Shaping a minibinder for a DUF4304 protein

A tryptophan sat among the strands of this binding site, offering both a broad ring to lean on and a hydrogen-bond donor. It belonged to our target, a DUF4304 domain-containing protein from Bacteroidota.

Here is the target's sequence: MQMADYLDKFQKTATGLNKHYFDSAGLHFKVGEWLGCAVLKIQKPSWCNKPPEGKPFERSIFFSIWVSAEGIQHNRLYYNIHALKLRELNQYKIQSREFAQAFRNRLGPYAINWPNLSTNYGPLTLMQGWVELDKLEEEVPKLCYSFKPIAIIIDELLTERKKQILSISYF

We began with this 68-residue minibinder: MSRAFNLRFTEEELAELRAALERVQRGELSKEEFNALRRKLQAEGGRGAHFDLTVDDFEEYVRIERER

A model of the two together, with the target as the first chain:
Amino acid sequence: MQMADYLDKFQKTATGLNKHYFDSAGLHFKVGEWLGCAVLKIQKPSWCNKPPEGKPFERSIFFSIWVSAEGIQHNRLYYNIHALKLRELNQYKIQSREFAQAFRNRLGPYAINWPNLSTNYGPLTLMQGWVELDKLEEEVPKLCYSFKPIAIIIDELLTERKKQILSISYF
Amino acid sequence: MSRAFNLRFTEEELAELRAALERVQRGELSKEEFNALRRKLQAEGGRGAHFDLTVDDFEEYVRIERER
Repeated sequence: MQMADYLDKFQKTATGLNKHYFDSAGLHFKVGEWLGCAVLKIQKPSWCNKPPEGKPFERSIFFSIWVSAEGIQHNRLYYNIHALKLRELNQYKIQSREFAQAFRNRLGPYAINWPNLSTNYGPLTLMQGWVELDKLEEEVPKLCYSFKPIAIIIDELLTERKKQILSISYF
Repeated sequence: MSRAFNLRFTEEELAELRAALERVQRGELSKEEFNALRRKLQAEGGRGAHFDLTVDDFEEYVRIERER
């Protein structure tokens, strides 16, 4: 199966999802090819830095599901959440290690929905896992729907950081 | 210990990228030349990537490693 076939499968899957479910949370999808990989990505605008540092679906916080040559060889469809350039993300001035720790502390109740999940990465990769690649059409919708509660965690952490910044000046 | 990125680079490739970053910082290599090297290493490794890692992203990785 060629990479173009995986792109078609991602696009078909994304088109079949409940649009209102994701729109209500401001979650946007992109399907494309990055550096030899077919990728489905989810992001909301508030997670993206302003230009020129801003690069939608590549900075700051975004969810990815991707097919790589290595994944094809091992029957693995990978997913992860990156958190890049957090210190530059708008008014938040976030320390990456603190953000990753706070995120991971809240992830536990949702871990059952994330097959082969690991948080044993540095702070720029909040979490990563995989599902069987030959089950792509079954698994991708499950991962996408499971992401909305995760996006809420991200939003809560950003809101808490904003409040924390506002309170620092008043001691 | 150093698990800051899931970049799918070998240790040899990471060492080469660190050396190239130092050259960028000294003005001996442009950011565009760094990005071309990084893309070449990813292509030669056959591992691909799900986003385009720039020199600025790699600087963040190095900075975070120092803060340990």

That tryptophan was the target's Trp66. Around it lay polar Ser64, Asn80 and His82, with hydrophobic Leu84 and Leu124 and basic Lys41, Arg87 and Arg97 elsewhere in the site. A script chose the edits, and each mutant was made from the running best and compared with it. Nobody measured affinity here; the structures and outcomes were all computed predictions.

Mutant 1. We started with p.Arg3Pro, p.His50Phe and p.Glu67Asp. On the target, Arg3 had hydrogen-bonded to Asn120, His50 to Asn80 and His82, and Glu67 had paired with Arg87. Predicted affinity fell sharply, and the starting design stayed. No reliable pose emerged. Phenylalanine cannot make histidine's side-chain hydrogen bonds, which may have mattered, but any of the three binder edits could have been responsible.

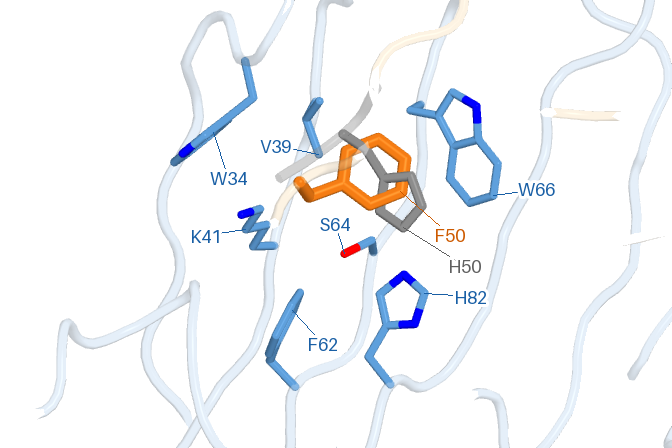
The binder edit p.His50Phe, old side chain gray and new one orange, with target residues including Ser64, Trp66 and His82 in blue. Only one of the repeated predictions is pictured each time, with dashes for its possible hydrogen bonds; a bond that most other predictions lack is treated as absent in the text.

Mutant 2. Next came p.Asp52Asn, at a binder loop residue whose backbone hydrogen-bonded to the target's Glu58 and Arg59. This edit was predicted to impair binding severely and was dropped. The binder could not be placed with confidence. Since asparagine keeps roughly the shape of aspartate, the likely loss was negative charge near the target's Lys41 and Arg59.

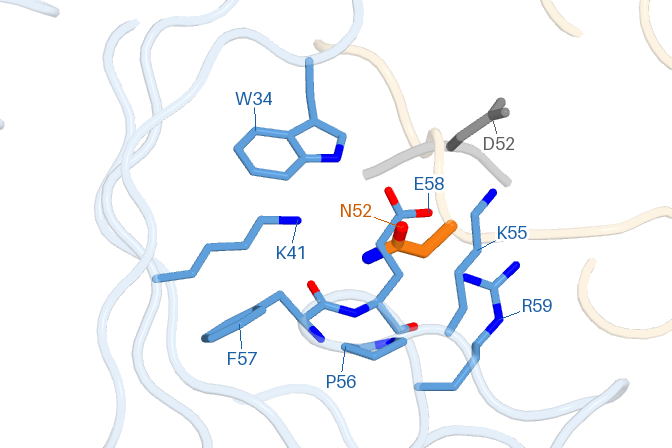
The edit p.Asp52Asn, laid onto the earlier pose beside target Lys41, Glu58 and Arg59.

Mutant 3. This one combined p.Arg47Asn, p.Ala49Phe and p.Phe51Glu. The binder's Arg47 had grazed target Ser68, Ala49 had rested on target Leu35, and Phe51 on target Phe62, His82 and Leu84. The mutant was predicted to bind far worse and was discarded. Its pose was uncertain. A charge in a largely hydrophobic patch was one possible cause, and crowding at position 49 another.

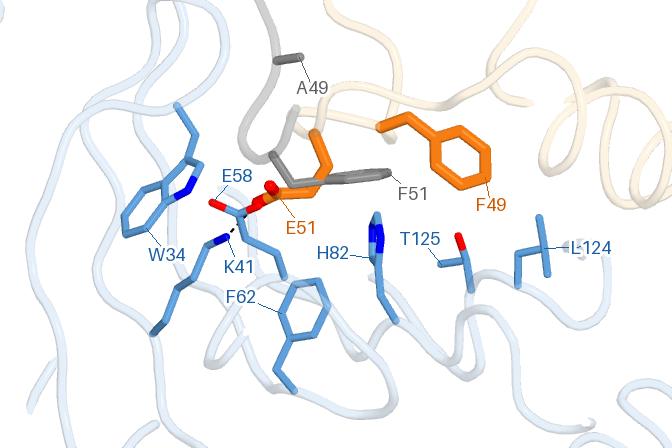
The edits p.Phe51Glu and p.Ala49Phe, with target Trp34, Phe62, His82 and Leu124.

Mutant 4. In the binder's second helix, p.Arg39Met replaced an arginine that lay against the target's Leu35. It was expected to hurt greatly, so arginine stayed. There was no dependable pose, and the old contact did not explain the result, since methionine ought to suit a leucine neighbor.

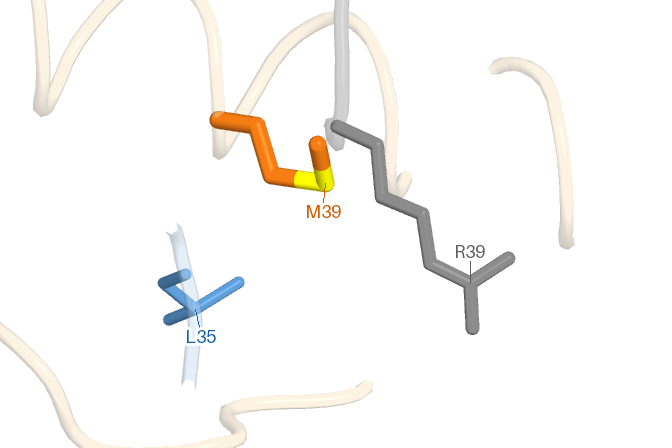
The edit p.Arg39Met next to target Leu35.

Mutant 5. Here p.Phe5Asp, p.Arg8Gly and p.Phe51Pro came together. The binder's Phe5 had covered target Leu84 and Leu124, Arg8 had formed a salt bridge with target Glu70, and Phe51 had sat against target Phe62, His82 and Leu84. Predicted affinity rose, and this became the running best. The pose shifted: Pro51 now met the target's Trp34, Cys37 and Trp66, while Asp5 and, faintly, Gly8 touched its Tyr121. The binder's Leu7 settled on target Leu124. Proline may have stiffened the loop while fitting against the tryptophans, though its share of the gain was not isolated.

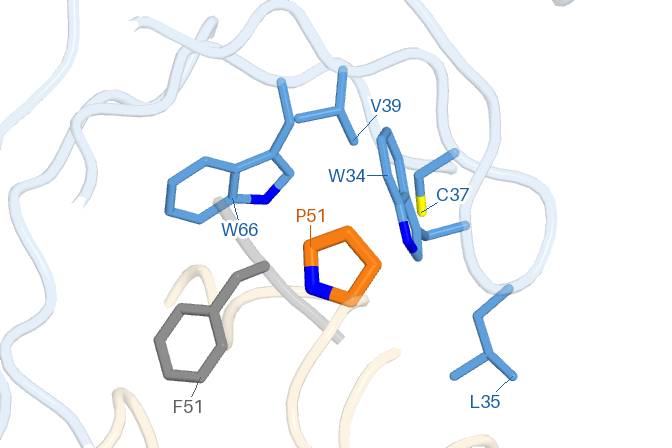
The edit p.Phe51Pro, with the old binder laid onto the mutant's pose near target Trp34, Cys37 and Trp66.

Mutant 6. The edit p.Gln42Met changed a second-helix residue that only brushed the target's Leu35. It was predicted to improve binding and was carried forward. Methionine made just light contact with target Leu35, Cys37 and Glu70, but the backbone of binder Ala49 gained a hydrogen bond to target Trp66. Contacts from binder Asp5 to target Tyr121 and binder Asp52 to target Trp34 were lost. The benefit may have come indirectly, through a resettling of the loop.

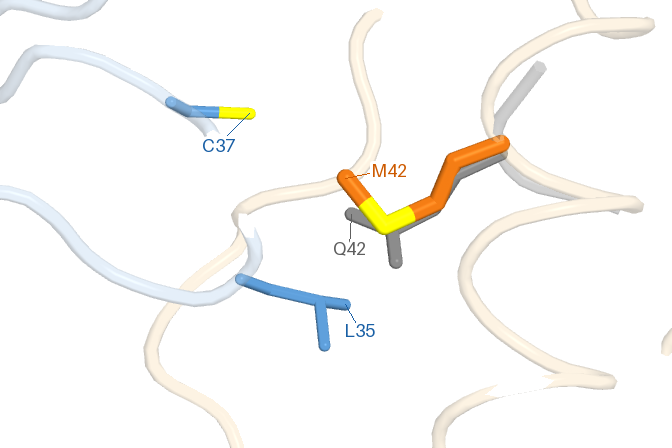
The edit p.Gln42Met beside target Leu35 and Cys37.

Mutant 7. Then came p.Asp52Ile, p.Asp57Glu and p.Glu65Arg. By now the binder's Asp52 formed salt bridges with target Lys41 and Arg59, Asp57 did so with target Arg59 and Lys85, and Glu65 skimmed target Arg97. Predicted affinity fell a long way, and none was kept. Ile52 lay against the target's Trp34, Glu58 and Phe62, Glu57 against its Leu84, and Arg65 found no lasting partner. Packing apparently could not make up for the lost salt bridges.

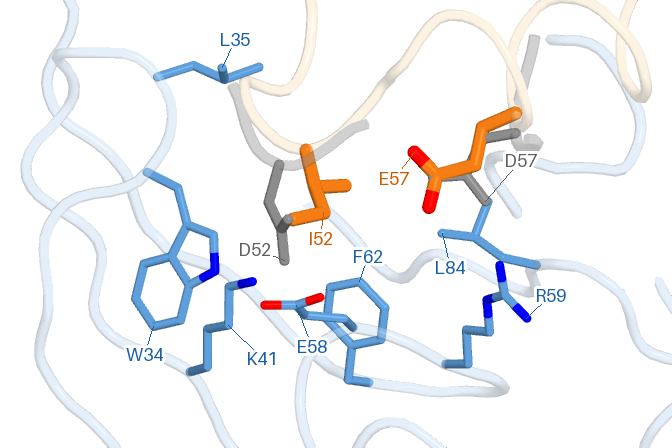
The edits p.Asp52Ile and p.Asp57Glu among target Trp34, Lys41, Arg59, Phe62 and Leu84.

Mutant 8. The next edits were p.Leu7Arg, p.Arg38Glu and p.Gly45Lys. The binder's Leu7 had lightly touched target Leu124 and Thr125, Arg38 had leaned on target Leu35, and Gly45 had no stable contact. Together they were expected to hurt badly, and the running best stood. Arg7 only grazed the target's Tyr121 and Thr125, and neither Glu38 nor Lys45 engaged it. Lost contact with the target's leucines may have contributed, but such small changes hardly explained so large a drop.

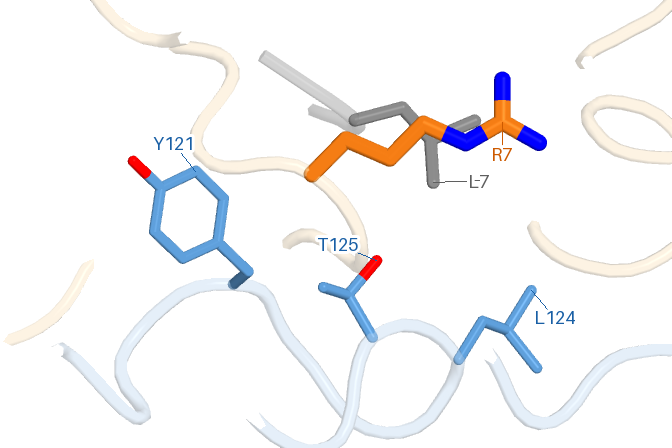
The edit p.Leu7Arg near target Tyr121, Leu124 and Thr125.

Mutant 9. With p.His50Asp we returned to the binder's central loop, where histidine hydrogen-bonded to the target's Ser64 and pressed against its Trp66 and His82. The mutant was predicted to bind better and became the running best. Asp50 stayed against Trp66 and hydrogen-bonded to target Asn80 and His82. Elsewhere, binder Arg39 gained a hydrogen bond to the backbone of target Leu35, and binder Arg47 reached target Tyr121, although binder Gly48 and Ala49 lost backbone hydrogen bonds. A compact hydrogen-bond acceptor probably suited this polar spot better than a ring did.

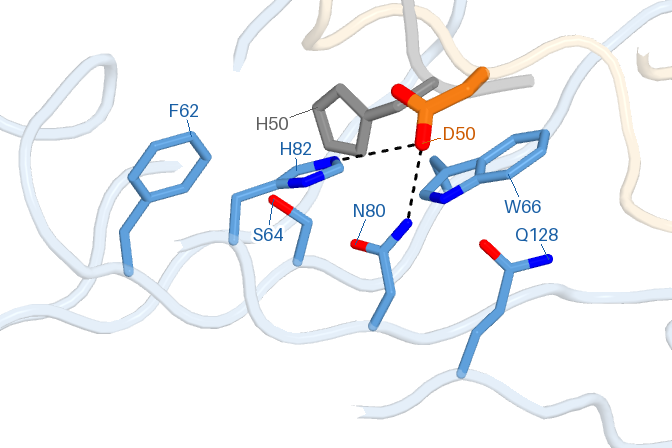
The edit p.His50Asp with target Ser64, Trp66, Asn80 and His82.

Mutant 10. This mutant carried p.Pro51Leu, p.Asp57Ile and p.Arg68Tyr. The binder's Pro51 had nestled against target Trp34, Cys37 and Trp66, Asp57 against target Leu84, and Arg68 against target Arg97 despite their like charges. The set was predicted to impair binding heavily and was left behind. With no trustworthy pose, I could only suspect that the loop missed proline's constraint.

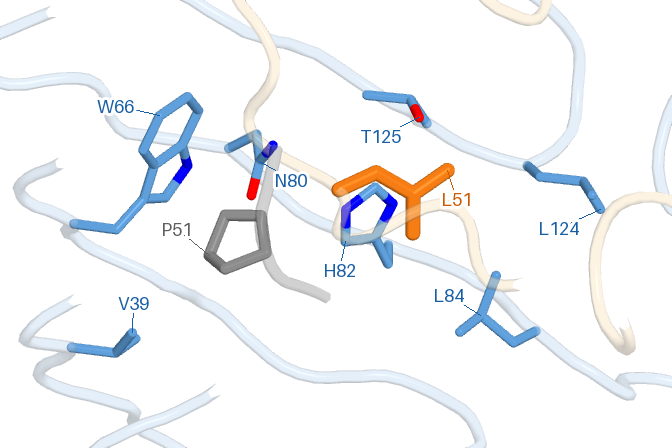
The edit p.Pro51Leu, laid onto the earlier pose with target Val39, Trp66, His82 and Leu84.

Mutant 11. Now we had p.Leu7Asn, p.Gly48Tyr and p.Glu60Gln. The binder's Leu7 and Glu60 had both touched target Leu124, Glu60 also hydrogen-bonding to the backbone of target Lys85, while Gly48 had just reached target Trp66, Glu70 and Tyr78. Predicted affinity fell steeply, and the edits were dropped. No convincing complex appeared. Tyrosine may have been too large for the glycine's place, though either other edit could have weakened the contacts around target Leu124.

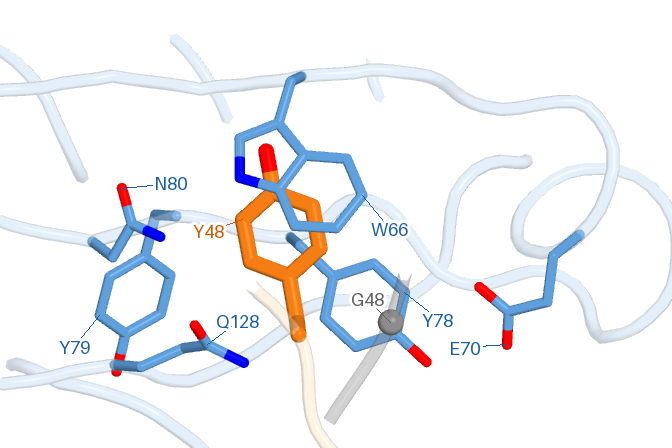
The edit p.Gly48Tyr, laid onto the earlier pose by target Trp66, Glu70 and Tyr78.

Mutant 12. In the binder's third helix, p.Ile64Tyr replaced a residue in glancing contact with the target's Ser96, Arg97 and Leu124. Predicted affinity was essentially unchanged, and isoleucine was retained. The tyrosine lay on target Arg87, and binder Glu60 traded its hydrogen bond to the backbone of target Lys85 for a salt bridge with that lysine. Binder Ala4 and Leu53 lost contacts, so gains and losses perhaps cancelled.

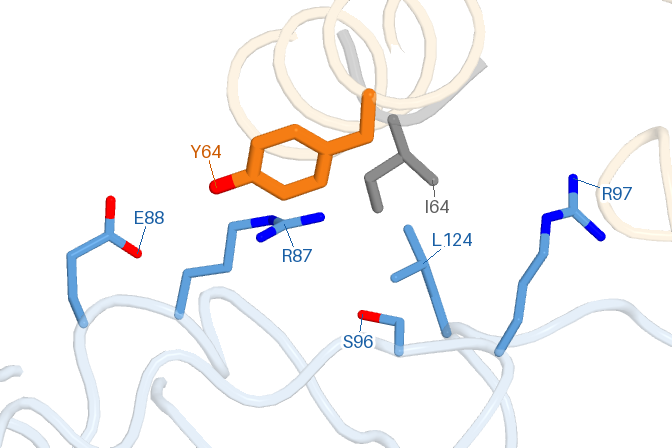
The edit p.Ile64Tyr among target Arg87, Ser96, Arg97 and Leu124.

Mutant 13. Next were p.Asp5Leu, p.Gly48Asp and p.Leu53Met. The binder's Asp5 had paired with target Arg97, Gly48 had sat near target Trp66 and Glu70, and Leu53 had rested on target His82 and Leu84. This combination was predicted to bind much worse and was not kept. Asp48 hydrogen-bonded to the target's Trp66 and Ser68 but came close to its Glu70. Leu5 lost the salt bridge, Met53 kept leucine's partners, and binder Arg39 let go of target Leu35. Charge repulsion and lost contacts plausibly outweighed the new hydrogen bonds.

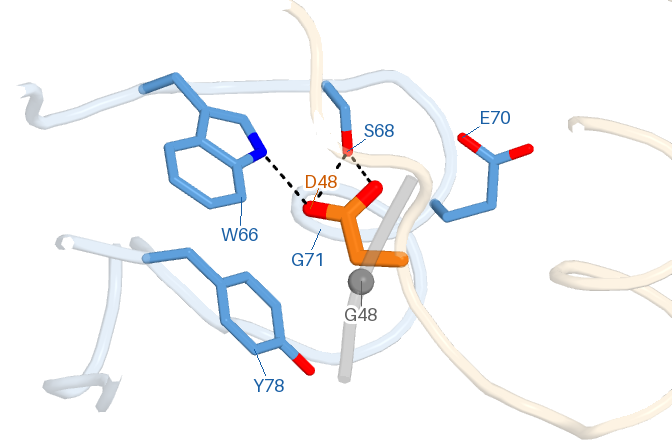
The edit p.Gly48Asp with target Trp66, Ser68, Glu70 and Tyr78.

Mutant 14. Here the edits were p.Pro51Trp, p.Asp52Trp and p.Glu67Asp. The binder's Pro51 had met target Trp34 and Trp66, Asp52 had bonded to target Lys41 and Ser64, and Glu67 had paired with target Arg87. They were expected to hurt a great deal, and the running best remained. In a shifted pose, Trp51 spread across the target's strands and Trp52 touched its His82 and Leu84, but Asp67 made no steady contact. The broad aromatic surface seemingly could not repay the lost salt bridges and the disengagement of binder Leu7 and Arg39.

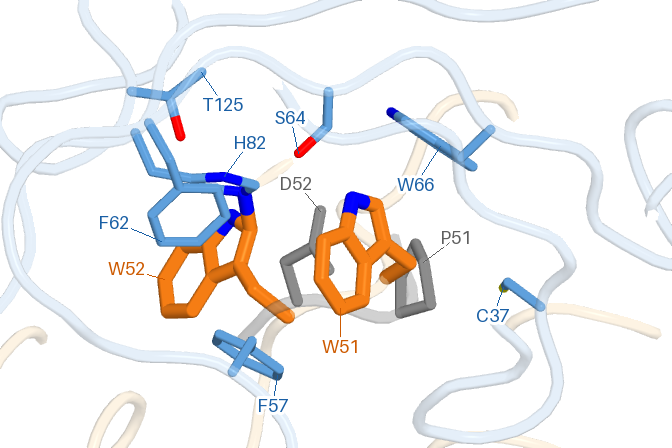
The edits p.Pro51Trp and p.Asp52Trp with target Phe62, Ser64, Trp66 and His82.

Mutant 15. The lone edit p.Ala49Pro altered a binder residue that lightly met the target's Cys37, Trp66, Ser68 and Glu70. Predicted affinity fell drastically, so alanine stayed. The pose was unresolved. Proline restricts the backbone and removes its amide hydrogen, and the loop probably could not accommodate that here.

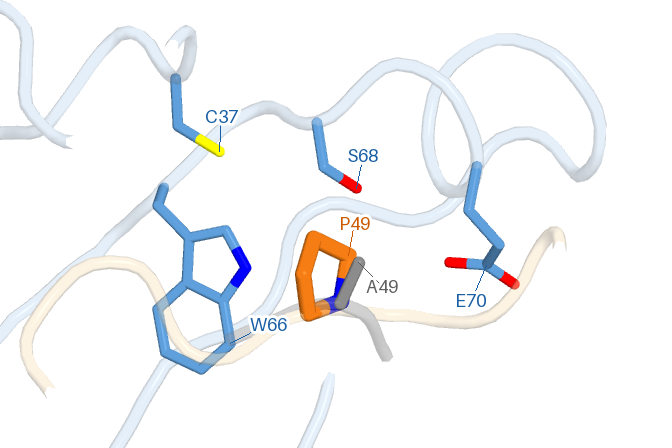
The edit p.Ala49Pro near target Cys37, Trp66, Ser68 and Glu70.

Mutant 16. Then p.Pro51Leu appeared by itself, again replacing the ring that lay against the target's Trp34, Cys37 and Trp66. It was predicted to impair binding severely, and proline was kept. Once more no reliable pose emerged, so this edit could have sufficed to sink mutant 10. Hydrophobicity alone seemed inadequate, pointing to proline's compact shape or rigid backbone.

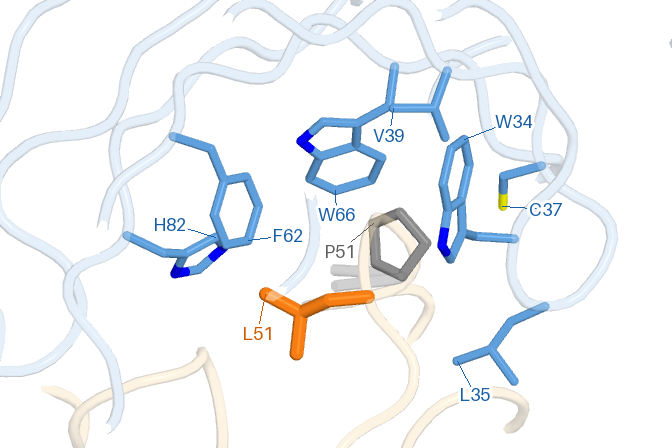
The edit p.Pro51Leu with target Trp34, Cys37, Phe62 and Trp66.

Mutant 17. This one joined p.Asp50Tyr, p.Asp52Leu and p.Arg68Gln. The binder's Asp50 had hydrogen-bonded to target Asn80 and His82, Asp52 had engaged target Lys41 and Ser64, and Arg68 had lain against target Arg97. It was predicted to bind far worse and was set aside. Tyr50 still touched the target's Trp66 but lacked the hydrogen bonds, while Leu52 and Gln68 made only faint contacts. Removing the loop's polar anchors was the likeliest cause, though the edits were not separated.

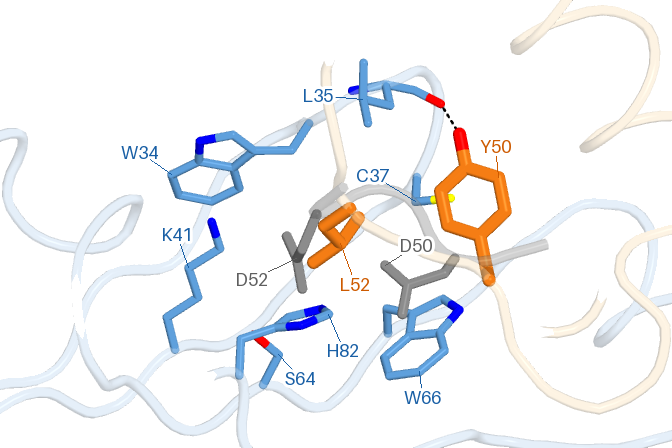
The edits p.Asp52Leu and p.Asp50Tyr with target Lys41, Ser64, Trp66 and His82.

The overall best was mutant 9, which carried p.Phe5Asp, p.Arg8Gly, p.Gln42Met, p.His50Asp and p.Phe51Pro and was predicted to bind far better than the start, with a confidently modelled interface.

Its sequence was: MSRADNLGFTEEELAELRAALERVQRGELSKEEFNALRRKLMAEGGRGADPDLTVDDFEEYVRIERER

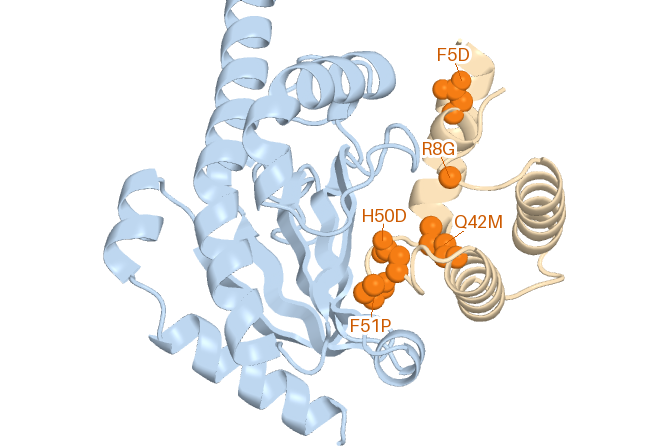
The whole final complex, with the target pale blue, the binder pale orange and side chains that differ from the start as orange spheres.

So what did this target want? The predictions favored a binder loop with a small hydrogen-bond acceptor at 50 for the target's Asn80 and His82, proline at 51 against its Trp34 and Trp66, and aspartate at 52 for its Lys41 and Ser64. Single edits supported each choice, as they did arginine at 39 and methionine at 42, both near target Leu35.

With less certainty, since those edits came in groups, the predictions favored binder leucines at 7 and 53 for target Leu124 and Leu84, glutamate at 60 for target Lys85, and acidic Asp5 and Glu67 for target Arg97 and Arg87. They argued against neutralizing binder position 52, proline at 49 and leucine at 51, and more tentatively against bulk or negative charge at 48 and large aromatics at 50 to 52 in the final loop. Compact side chains with matched polar partners generally fared better there than added hydrophobic surface.